Biochemist: The surface our minibinder covers on bacterial holo-[acyl-carrier-protein] synthase is mostly helical, with hydrophobic side chains bordered by charged ones and a glycine-rich loop.

The target sequence is MIIGIGVDVCDISRWEAAVQRHPGMVRKMLTHTEAVMPARSQAARFAAKEALYKALGGGEGLSWQDCEVVTDGEAVRFELRGSLARRAEELGVRRVHLSLTHDAGVAVAMVVCEG

The 75-residue starting binder is DDDAELEAALARLRELEREGRFPVSVDEMVREGRRARRKGPRPARRFARRARRRFRDSDLFLDVLPVLIFLLDDD

Backbone model:
């Protein structure tokens, strides 16, 4: 059963400009592993976390550090922890599906939360 | 640090406001945010949620987000 779907798009150049303007934003929004990635990969991770927020119903703000996008070969998935993992469980989420891409100067993420 | 990040974020929003590219008064938004923070965590989260809803589908979101992060964050 699908509990929620989210999609988000992040302009990579706008992401880069925002990071240059506000370097502390990266520290707050991305895990250490995510923060050392190239700008296009960071933008994809930001879009992924925004898409997850939408898929979970957009309630209280998500803890940015409670989710990490991890790679496994060519695939990506979320690792959820802490209060975010508890939030997902309370909503009946059993699986979180994630797909990322970037092309034409944008990063796109799609998230499906399945119960 | 967080104070310097907040000042830079506000300077950016005020620049956009002077250019007619920001839909609300920056000073009013900051005043509302500070008031919400003083009232406690729940009012602060409510303010942040309203701001995210207003801006999340606009090209201003990445300019507003640092304000939400650094204005409302405890430190």
């Amino acid at each position: 059963m699908i509990i929620g779907i989210g999609v988000d798009v992040c302009d990579i150049s706008r992401w880069e400009a925002a990071v240059q303007r506000h370097p502390g934003m990266v520290r707050k929004m991305l895990t250490h592993t995510e923060a050392v990635m190239p700008a296009r990969s960071q933008a994809a991770r930001f879009a992924a976390k925004e898409a997850l927020y939408k898929a979970l119903g957009g309630g209280e703000g998500l803890s940015w550090q409670d989710c990490e996008v991890v790679t496994d070969g060519e695939a990506v998935r979320f690792e959820l922890r802490g209060s975010l993992a508890r939030r997902a469980e309370e909503l009946g989420v059993r699986r979180v599906h994630l797909s990322l891409t970037h092309d034409a100067g944008v990063a796109v993420a799609m998230v499906v939360c399945e119960g | 640090d967080d104070d310097a990040e907040l000042e830079a974020a506000l300077a950016r929003l005020r620049e956009l406001e002077r250019e007619g590219r920001f839909p609300v008064s920056v000073d009013e938004m900051v005043r509302e945010g500070r008031r919400a923070r003083r009232k406690g965590p729940r009012p602060a989260r409510r303010f942040a949620r309203r701001a995210r809803r207003r801006f999340r589908d606009s090209d201003l979101f990445l300019d507003v987000l640092p304000v939400l992060i650094f204005l409302l964050d405890d430190d």

How do they meet?

Structural biologist: Binder helix 4 lies across target Trp15, Met25, Met29 and Phe46. Helix 1 faces the basic stretch from target Arg21 to Lys28, while helix 3 reaches target Glu50, Tyr53 and Glu60. All the structures and outcomes we discuss are computed, so they are plausible but unconfirmed by measurement.

Biochemist: The first step on the binder is A8Y+R49H. Ala8 only grazes target Arg21 and His22, and Arg49 brushes target Tyr53, Gly58 and Gly59. What happens?

Structural biologist: Predicted affinity is lower, so the starting design remains our baseline, the best so far on which each step builds. Tyr8 rests against target Arg21 and His22, while His49 hydrogen-bonds to target Tyr53 and lies along the glycine-rich loop. These added contacts don't explain the decline.

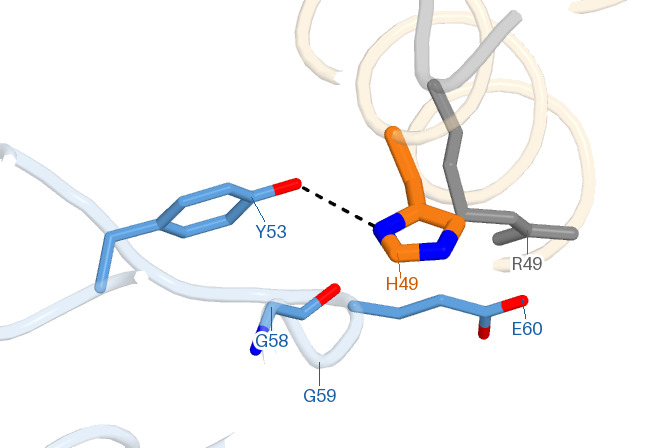
R49H is shown with the old side chain in gray, the new one in orange, and target Tyr53, Gly58, Gly59 and Glu60 in blue. Here and below, any dashes link polar atoms that lie close in one sampled model; the text follows the consensus of the predictions, so the two can differ.

Biochemist: What about R12E+R52T? Arg12 sits against the like charge of target Arg21. Arg52 forms a salt bridge with target Glu50 and leans on Tyr53.

Structural biologist: This variant is predicted to bind more weakly and is set aside. Glu12 pairs with target Arg21 and hydrogen-bonds to His22, but Thr52 has no lasting contact. Losing the long arginine's salt bridge probably outweighs relieving the repulsion.

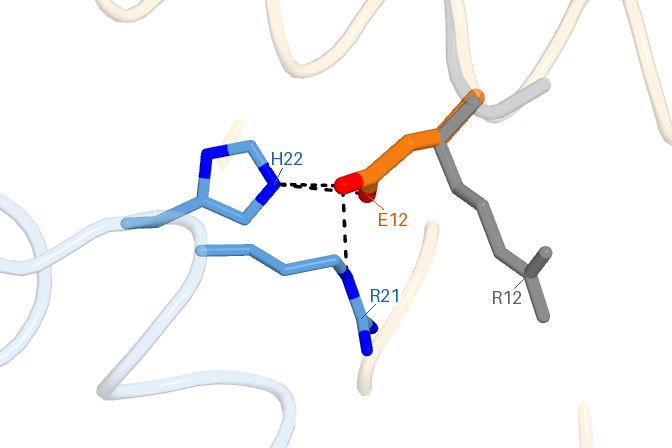
R12E is shown beside target Arg21 and His22.

Biochemist: In E5D+F70E, Glu5 starts against target His22 and Gly24, hydrogen-bonding to the glycine's backbone. Phe70 covers target Gly24, Met25 and Lys28. How does that go?

Structural biologist: Predicted affinity is about the same, and the baseline stands. Asp5 makes a salt bridge with target Arg27, Glu70 hardly reaches target Lys28, and binder Asp63 gains a hydrogen bond to target His22. The polar gains may offset the lost aromatic packing.

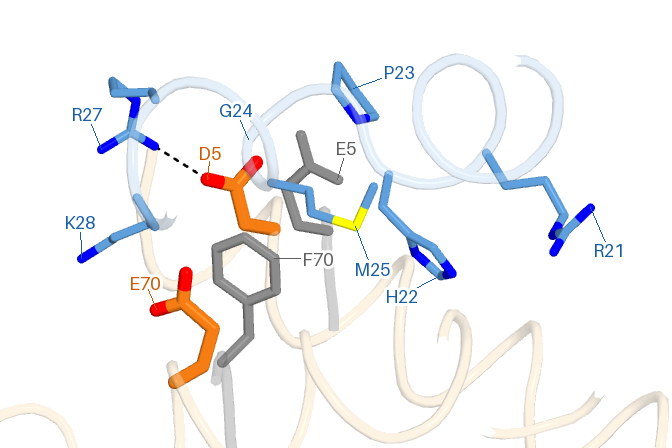
E5D+F70E is shown with target His22, Gly24, Met25, Arg27 and Lys28.

Biochemist: And R52A+P66K? Arg52 holds target Glu50 and Tyr53, and Pro66 nestles against target His22 and Met25.

Structural biologist: The predicted effect is strongly negative, and neither substitution is kept. The binder can't be placed reliably, so there are no new contacts to read. Losing the salt bridge could be responsible, as could forcing a long, charged lysine into a snug site.

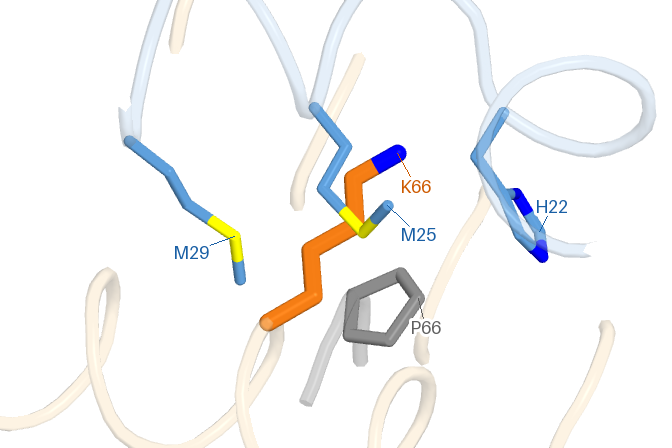
P66K is shown with target His22, Met25 and Met29.

Biochemist: E5D+P66A revisits Glu5, on target His22 and Gly24, and Pro66, on target His22 and Met25. What is the result?

Structural biologist: It is predicted to bind more tightly and becomes the baseline. Asp5 again pairs with target Arg27, and binder Asp63 again hydrogen-bonds to target His22, which Ala66 also touches. Alanine is small and generally suits helices better than proline, which may help, though neither substitution is tested alone.

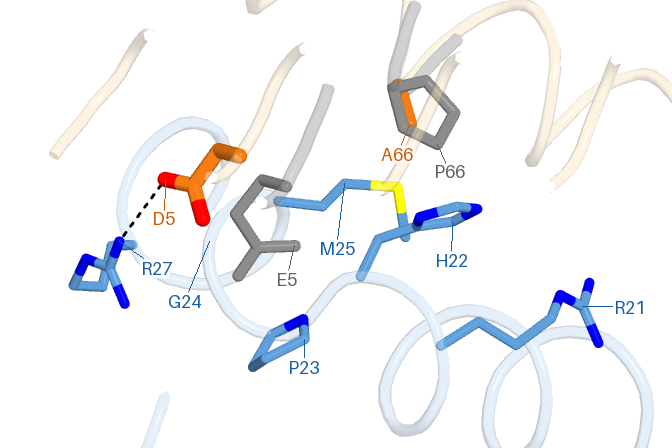
E5D+P66A is shown with target His22, Gly24, Met25 and Arg27.

Biochemist: Next is R12W+K39E+F61Y+I69T. Arg12 touches target Arg21 and His22, Lys39 has no stable partner on the target, Phe61 meets target Glu50, and Ile69 lies on target Lys28 and Met29.

Structural biologist: Together they are expected to enhance affinity, and all four carry forward. Trp12 keeps the packing without the repulsion, Tyr61 hydrogen-bonds to target Glu50, and Thr69 hydrogen-bonds to target Trp64 while still touching Lys28. Glu39 stays out of contact, and binder Asp59 gains a salt bridge to target Arg14. Better polar matching is a likely reason, but the credit can't be divided.

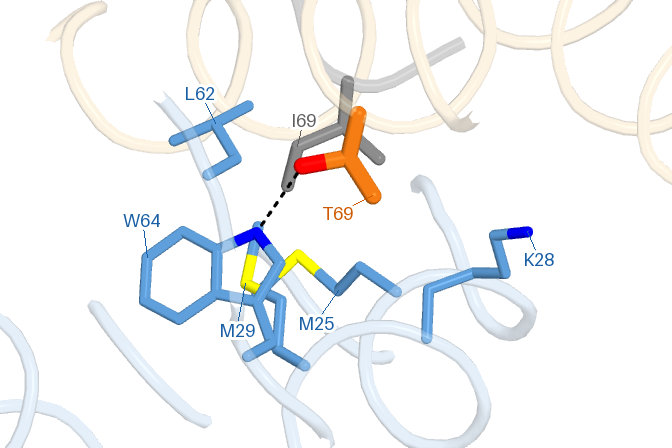
I69T is shown with target Lys28, Met29 and Trp64.

Biochemist: D2N+D73T replaces two aspartates that both touch target Lys28 and form salt bridges with it. What follows?

Structural biologist: Predicted affinity is higher, making this the new baseline. Asn2 and Thr73 each hydrogen-bond to that lysine. Binder Arg52 gains a hydrogen bond to the backbone of target Gly61, and binder Leu72 reaches target Leu62. Exposed salt bridges often contribute little, so neutral partners may suffice while letting the binder settle against the target's loop.

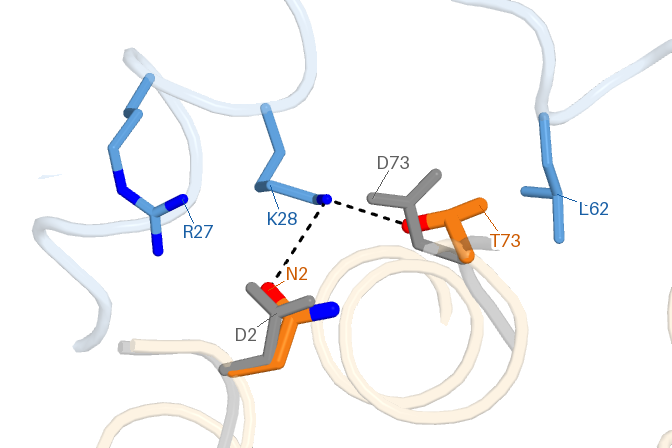
D2N+D73T is shown with target Arg27, Lys28 and Leu62.

Biochemist: How about D5E+L65M? Asp5 pairs with target Arg27, and Leu65 contacts target Phe46 and Trp64.

Structural biologist: The predicted effect is neutral, so we keep the baseline. Glu5 returns to the backbone of target Gly24. Met65 retains only target Trp64, while binder Tyr61 picks up target Phe46. These look like even trades.

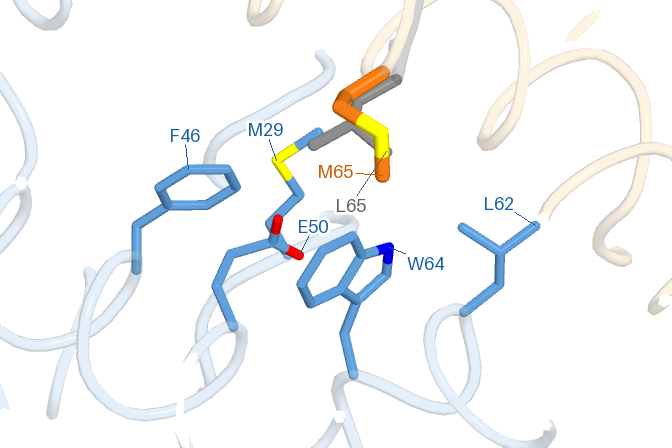
L65M is shown with target Met29, Phe46 and Trp64.

Biochemist: Consider R52Y+R56W. Arg52 now engages target Glu50, Tyr53 and Gly61, while Arg56 makes no persistent contact.

Structural biologist: That pair is expected to reduce affinity and is dropped. Neither ring finds a steady partner, and binder Asp59 loses its salt bridge to target Arg14. Tyrosine presumably can't replace arginine's charge and flexible reach.

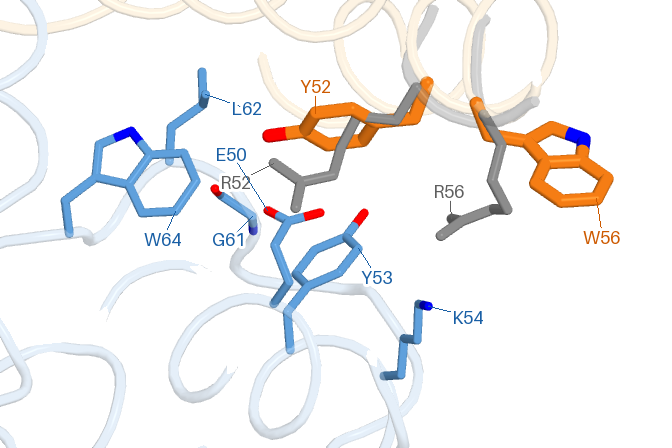
R52Y+R56W is shown with target Glu50, Tyr53, Lys54 and Gly61.

Biochemist: What of N2D+A4D+T69M+T73D? Asn2 and Thr73 hydrogen-bond to target Lys28, Ala4 is off the interface, and Thr69 touches that lysine and bonds to target Trp64.

Structural biologist: Predicted affinity is lower, and the baseline holds. Asp2 and Asp73 regain salt bridges to target Lys28, and Met69 lies against target Lys28, Met29 and Trp64. However, the hydrogen bonds to target Trp64 and Gly61 disappear, along with the salt bridge to target Arg14. Those may matter more than the added charge and bulk.

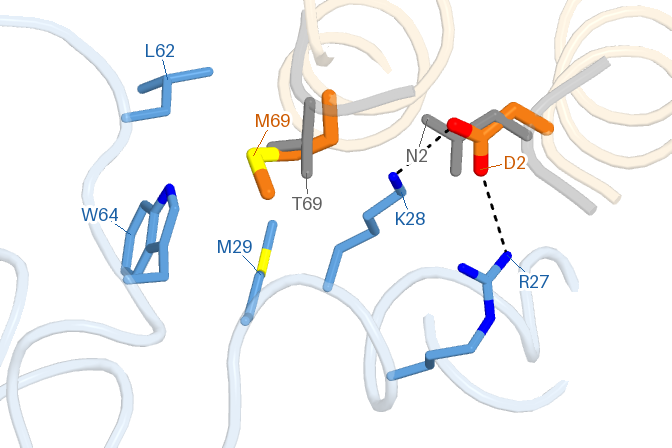
T69M+N2D is shown with target Arg27, Lys28, Met29 and Trp64.

Biochemist: Y61H+T69Y changes Tyr61, hydrogen-bonded to target Glu50, and Thr69, by target Lys28 and Trp64. How does it fare?

Structural biologist: It is predicted to bind much more weakly and isn't adopted. His61 only skims target Phe46 and Glu50, while Tyr69 spreads over target Lys28, Met29, Leu62 and Trp64. Both hydrogen bonds are gone, and broader packing apparently can't compensate.

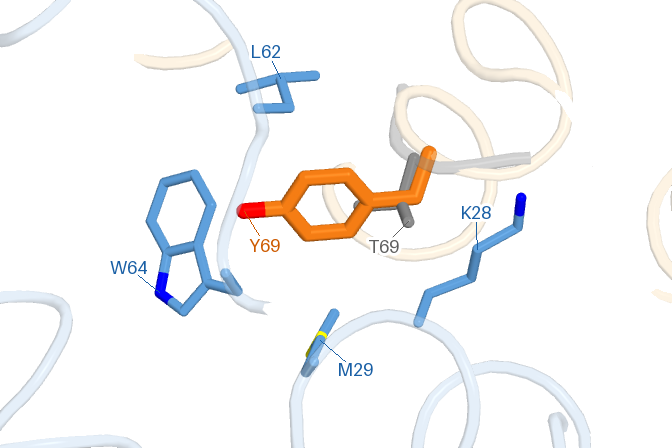
T69Y is shown with target Lys28, Met29, Leu62 and Trp64.

Biochemist: And L62F+F70D? The binder's own Leu62 sits among target Trp15, Ala18 and Phe46, and Phe70 covers target Gly24, Met25 and Lys28.

Structural biologist: Predicted affinity is far lower, leaving the baseline in place. Phe62 keeps the leucine's partners and adds target Cys10 and Arg14. Asp70 forms a salt bridge with target Lys28, which loses its hydrogen bonds to binder Thr73 and the Asp74 backbone. The aspartate may disrupt that network while uncovering target Met25, or the larger Phe62 may crowd its pocket.

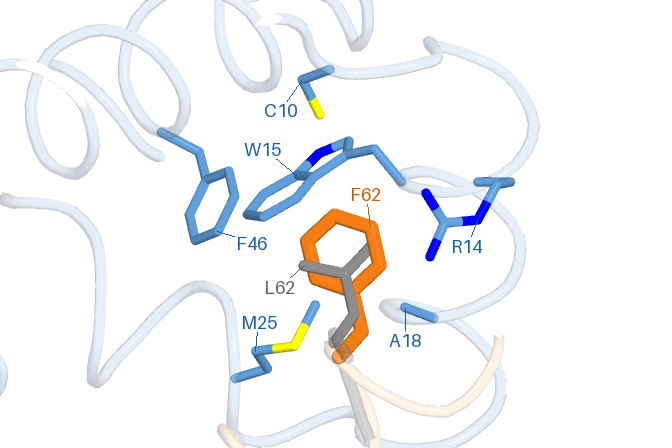
L62F is shown with target Cys10, Arg14, Trp15, Ala18 and Phe46.

Biochemist: In D5H+T73E, Asp5 begins paired with target Arg27, and Thr73 bonded to target Lys28. What is the effect?

Structural biologist: The predicted effect is negative, so neither is retained. His5 rests on target Gly24, and Glu73 lies against target Leu62 without pairing with the lysine. Exchanging two polar interactions for simple contact is the likely cost.

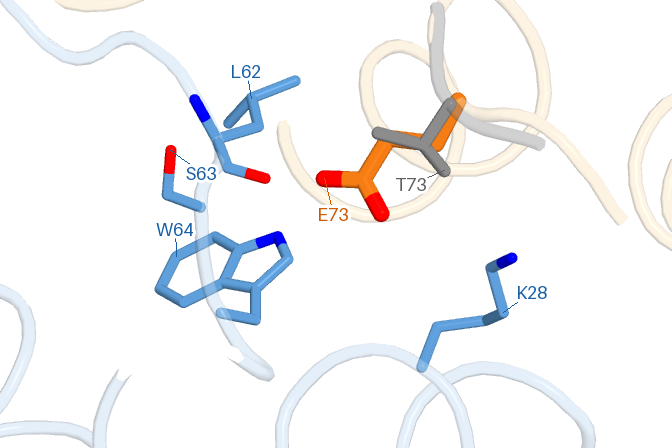
T73E is shown with target Lys28, Leu62, Ser63 and Trp64.

Biochemist: Then R56V+L68K? Arg56 has no regular contact, and Leu68 touches target Leu62.

Structural biologist: This is expected to reduce affinity sharply, and the baseline stays. Val56 makes no lasting contact either. Lys68 scarcely meets target Leu62, and binder Leu72 loses it too. A charge probably suits this leucine cluster poorly, though valine might also destabilize helix 3.

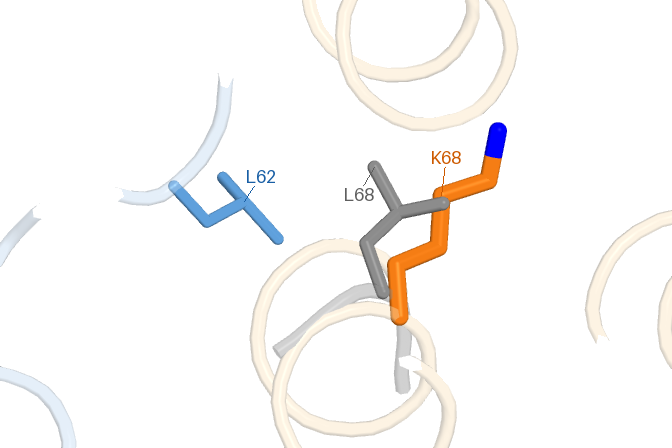
L68K is shown beside target Leu62.

Biochemist: R56Y+F70T also changes the unengaged Arg56, along with Phe70 on target Gly24, Met25 and Lys28. What happens there?

Structural biologist: The variant is predicted to bind more weakly and is left behind. Tyr56 hydrogen-bonds to target Asp8 and Lys54, but Thr70 reaches only target Lys28, which again loses its bonds to binder Thr73 and Asp74. The phenylalanine ring may both cover the surface and help position that lysine.

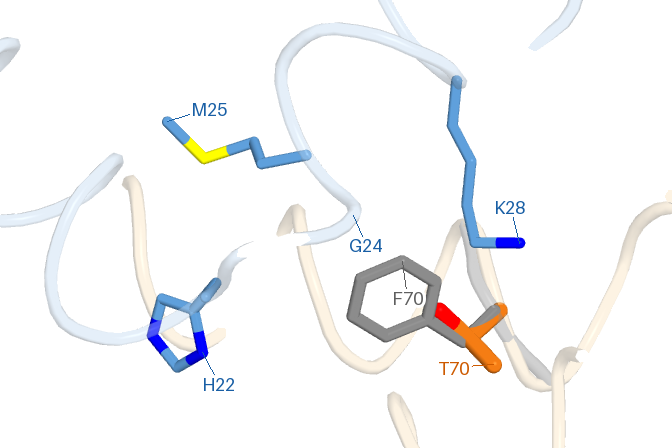
F70T is shown with target His22, Gly24, Met25 and Lys28.

Biochemist: What about D3A+R42A+R45L+T69V? Asp3 and Arg42 lack steady contacts. Arg45 pairs with target Glu60 and bonds to the Gly59 backbone, and Thr69 engages target Lys28 and Trp64.

Structural biologist: Predicted affinity is much lower, and none is kept. No dependable bound arrangement emerges, so any explanation is tentative. Leucine and valine can't make the polar interactions of Arg45 and Thr69, which may remove two anchors at once.

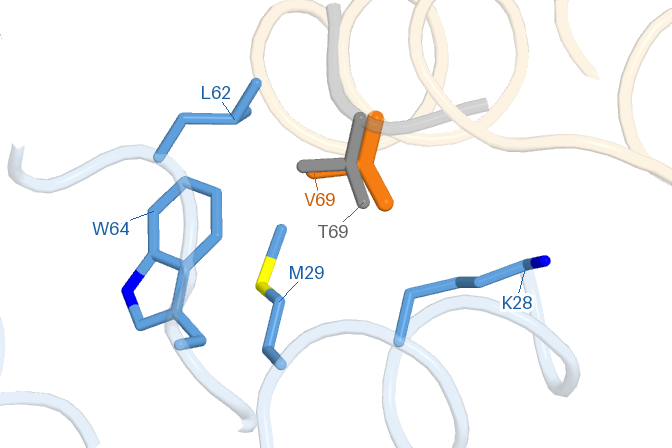
T69V is shown with target Lys28, Met29, Leu62 and Trp64.

Biochemist: Which design is best overall?

Structural biologist: The one carrying D2N+E5D+R12W+K39E+F61Y+P66A+I69T+D73T. It is predicted to bind far more tightly than the start, and its interface is modelled with confidence.

Its sequence is DNDADLEAALAWLRELEREGRFPVSVDEMVREGRRARREGPRPARRFARRARRRFRDSDLYLDVLAVLTFLLTDD

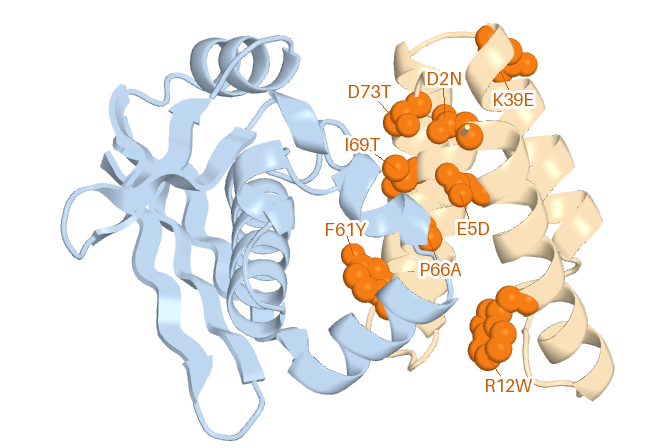
The whole final complex is shown with the target in pale blue, the binder in pale orange, and side chains that differ from the start as orange spheres.

Biochemist: So what does this target want from a binder?

Structural biologist: Every step combines substitutions, so single-position preferences are inferences. The predictions favor a hydrophobic face on helix 4, with binder Leu62 against target Trp15, Ala18 and Phe46, Leu68 and Leu72 against target Leu62, and Phe70 over target Gly24 and Met25. A small alanine suits binder position 66, and leucine or methionine seems acceptable at 65. Within that face they favor hydroxyl groups, Tyr61 for target Glu50 and Thr69 for target Trp64.

Around it, they favor binder Arg45 and Arg52 for target Glu60, Glu50 and the loop backbone, and binder aspartates at 5, 59 and 63 for target Arg27, Arg14 and Arg21. They also favor uncharged Trp12 beside target Arg21, and neutral Asn2 and Thr73 around target Lys28.

On the binder, they disfavor replacing Arg52, putting lysine at 66 or 68, shrinking Phe70 once those neutral partners are present, and trading the hydrogen bonds at 61 and 69 for other contacts. Extra packing or another salt bridge doesn't reliably raise predicted affinity when an existing anchor is lost in exchange.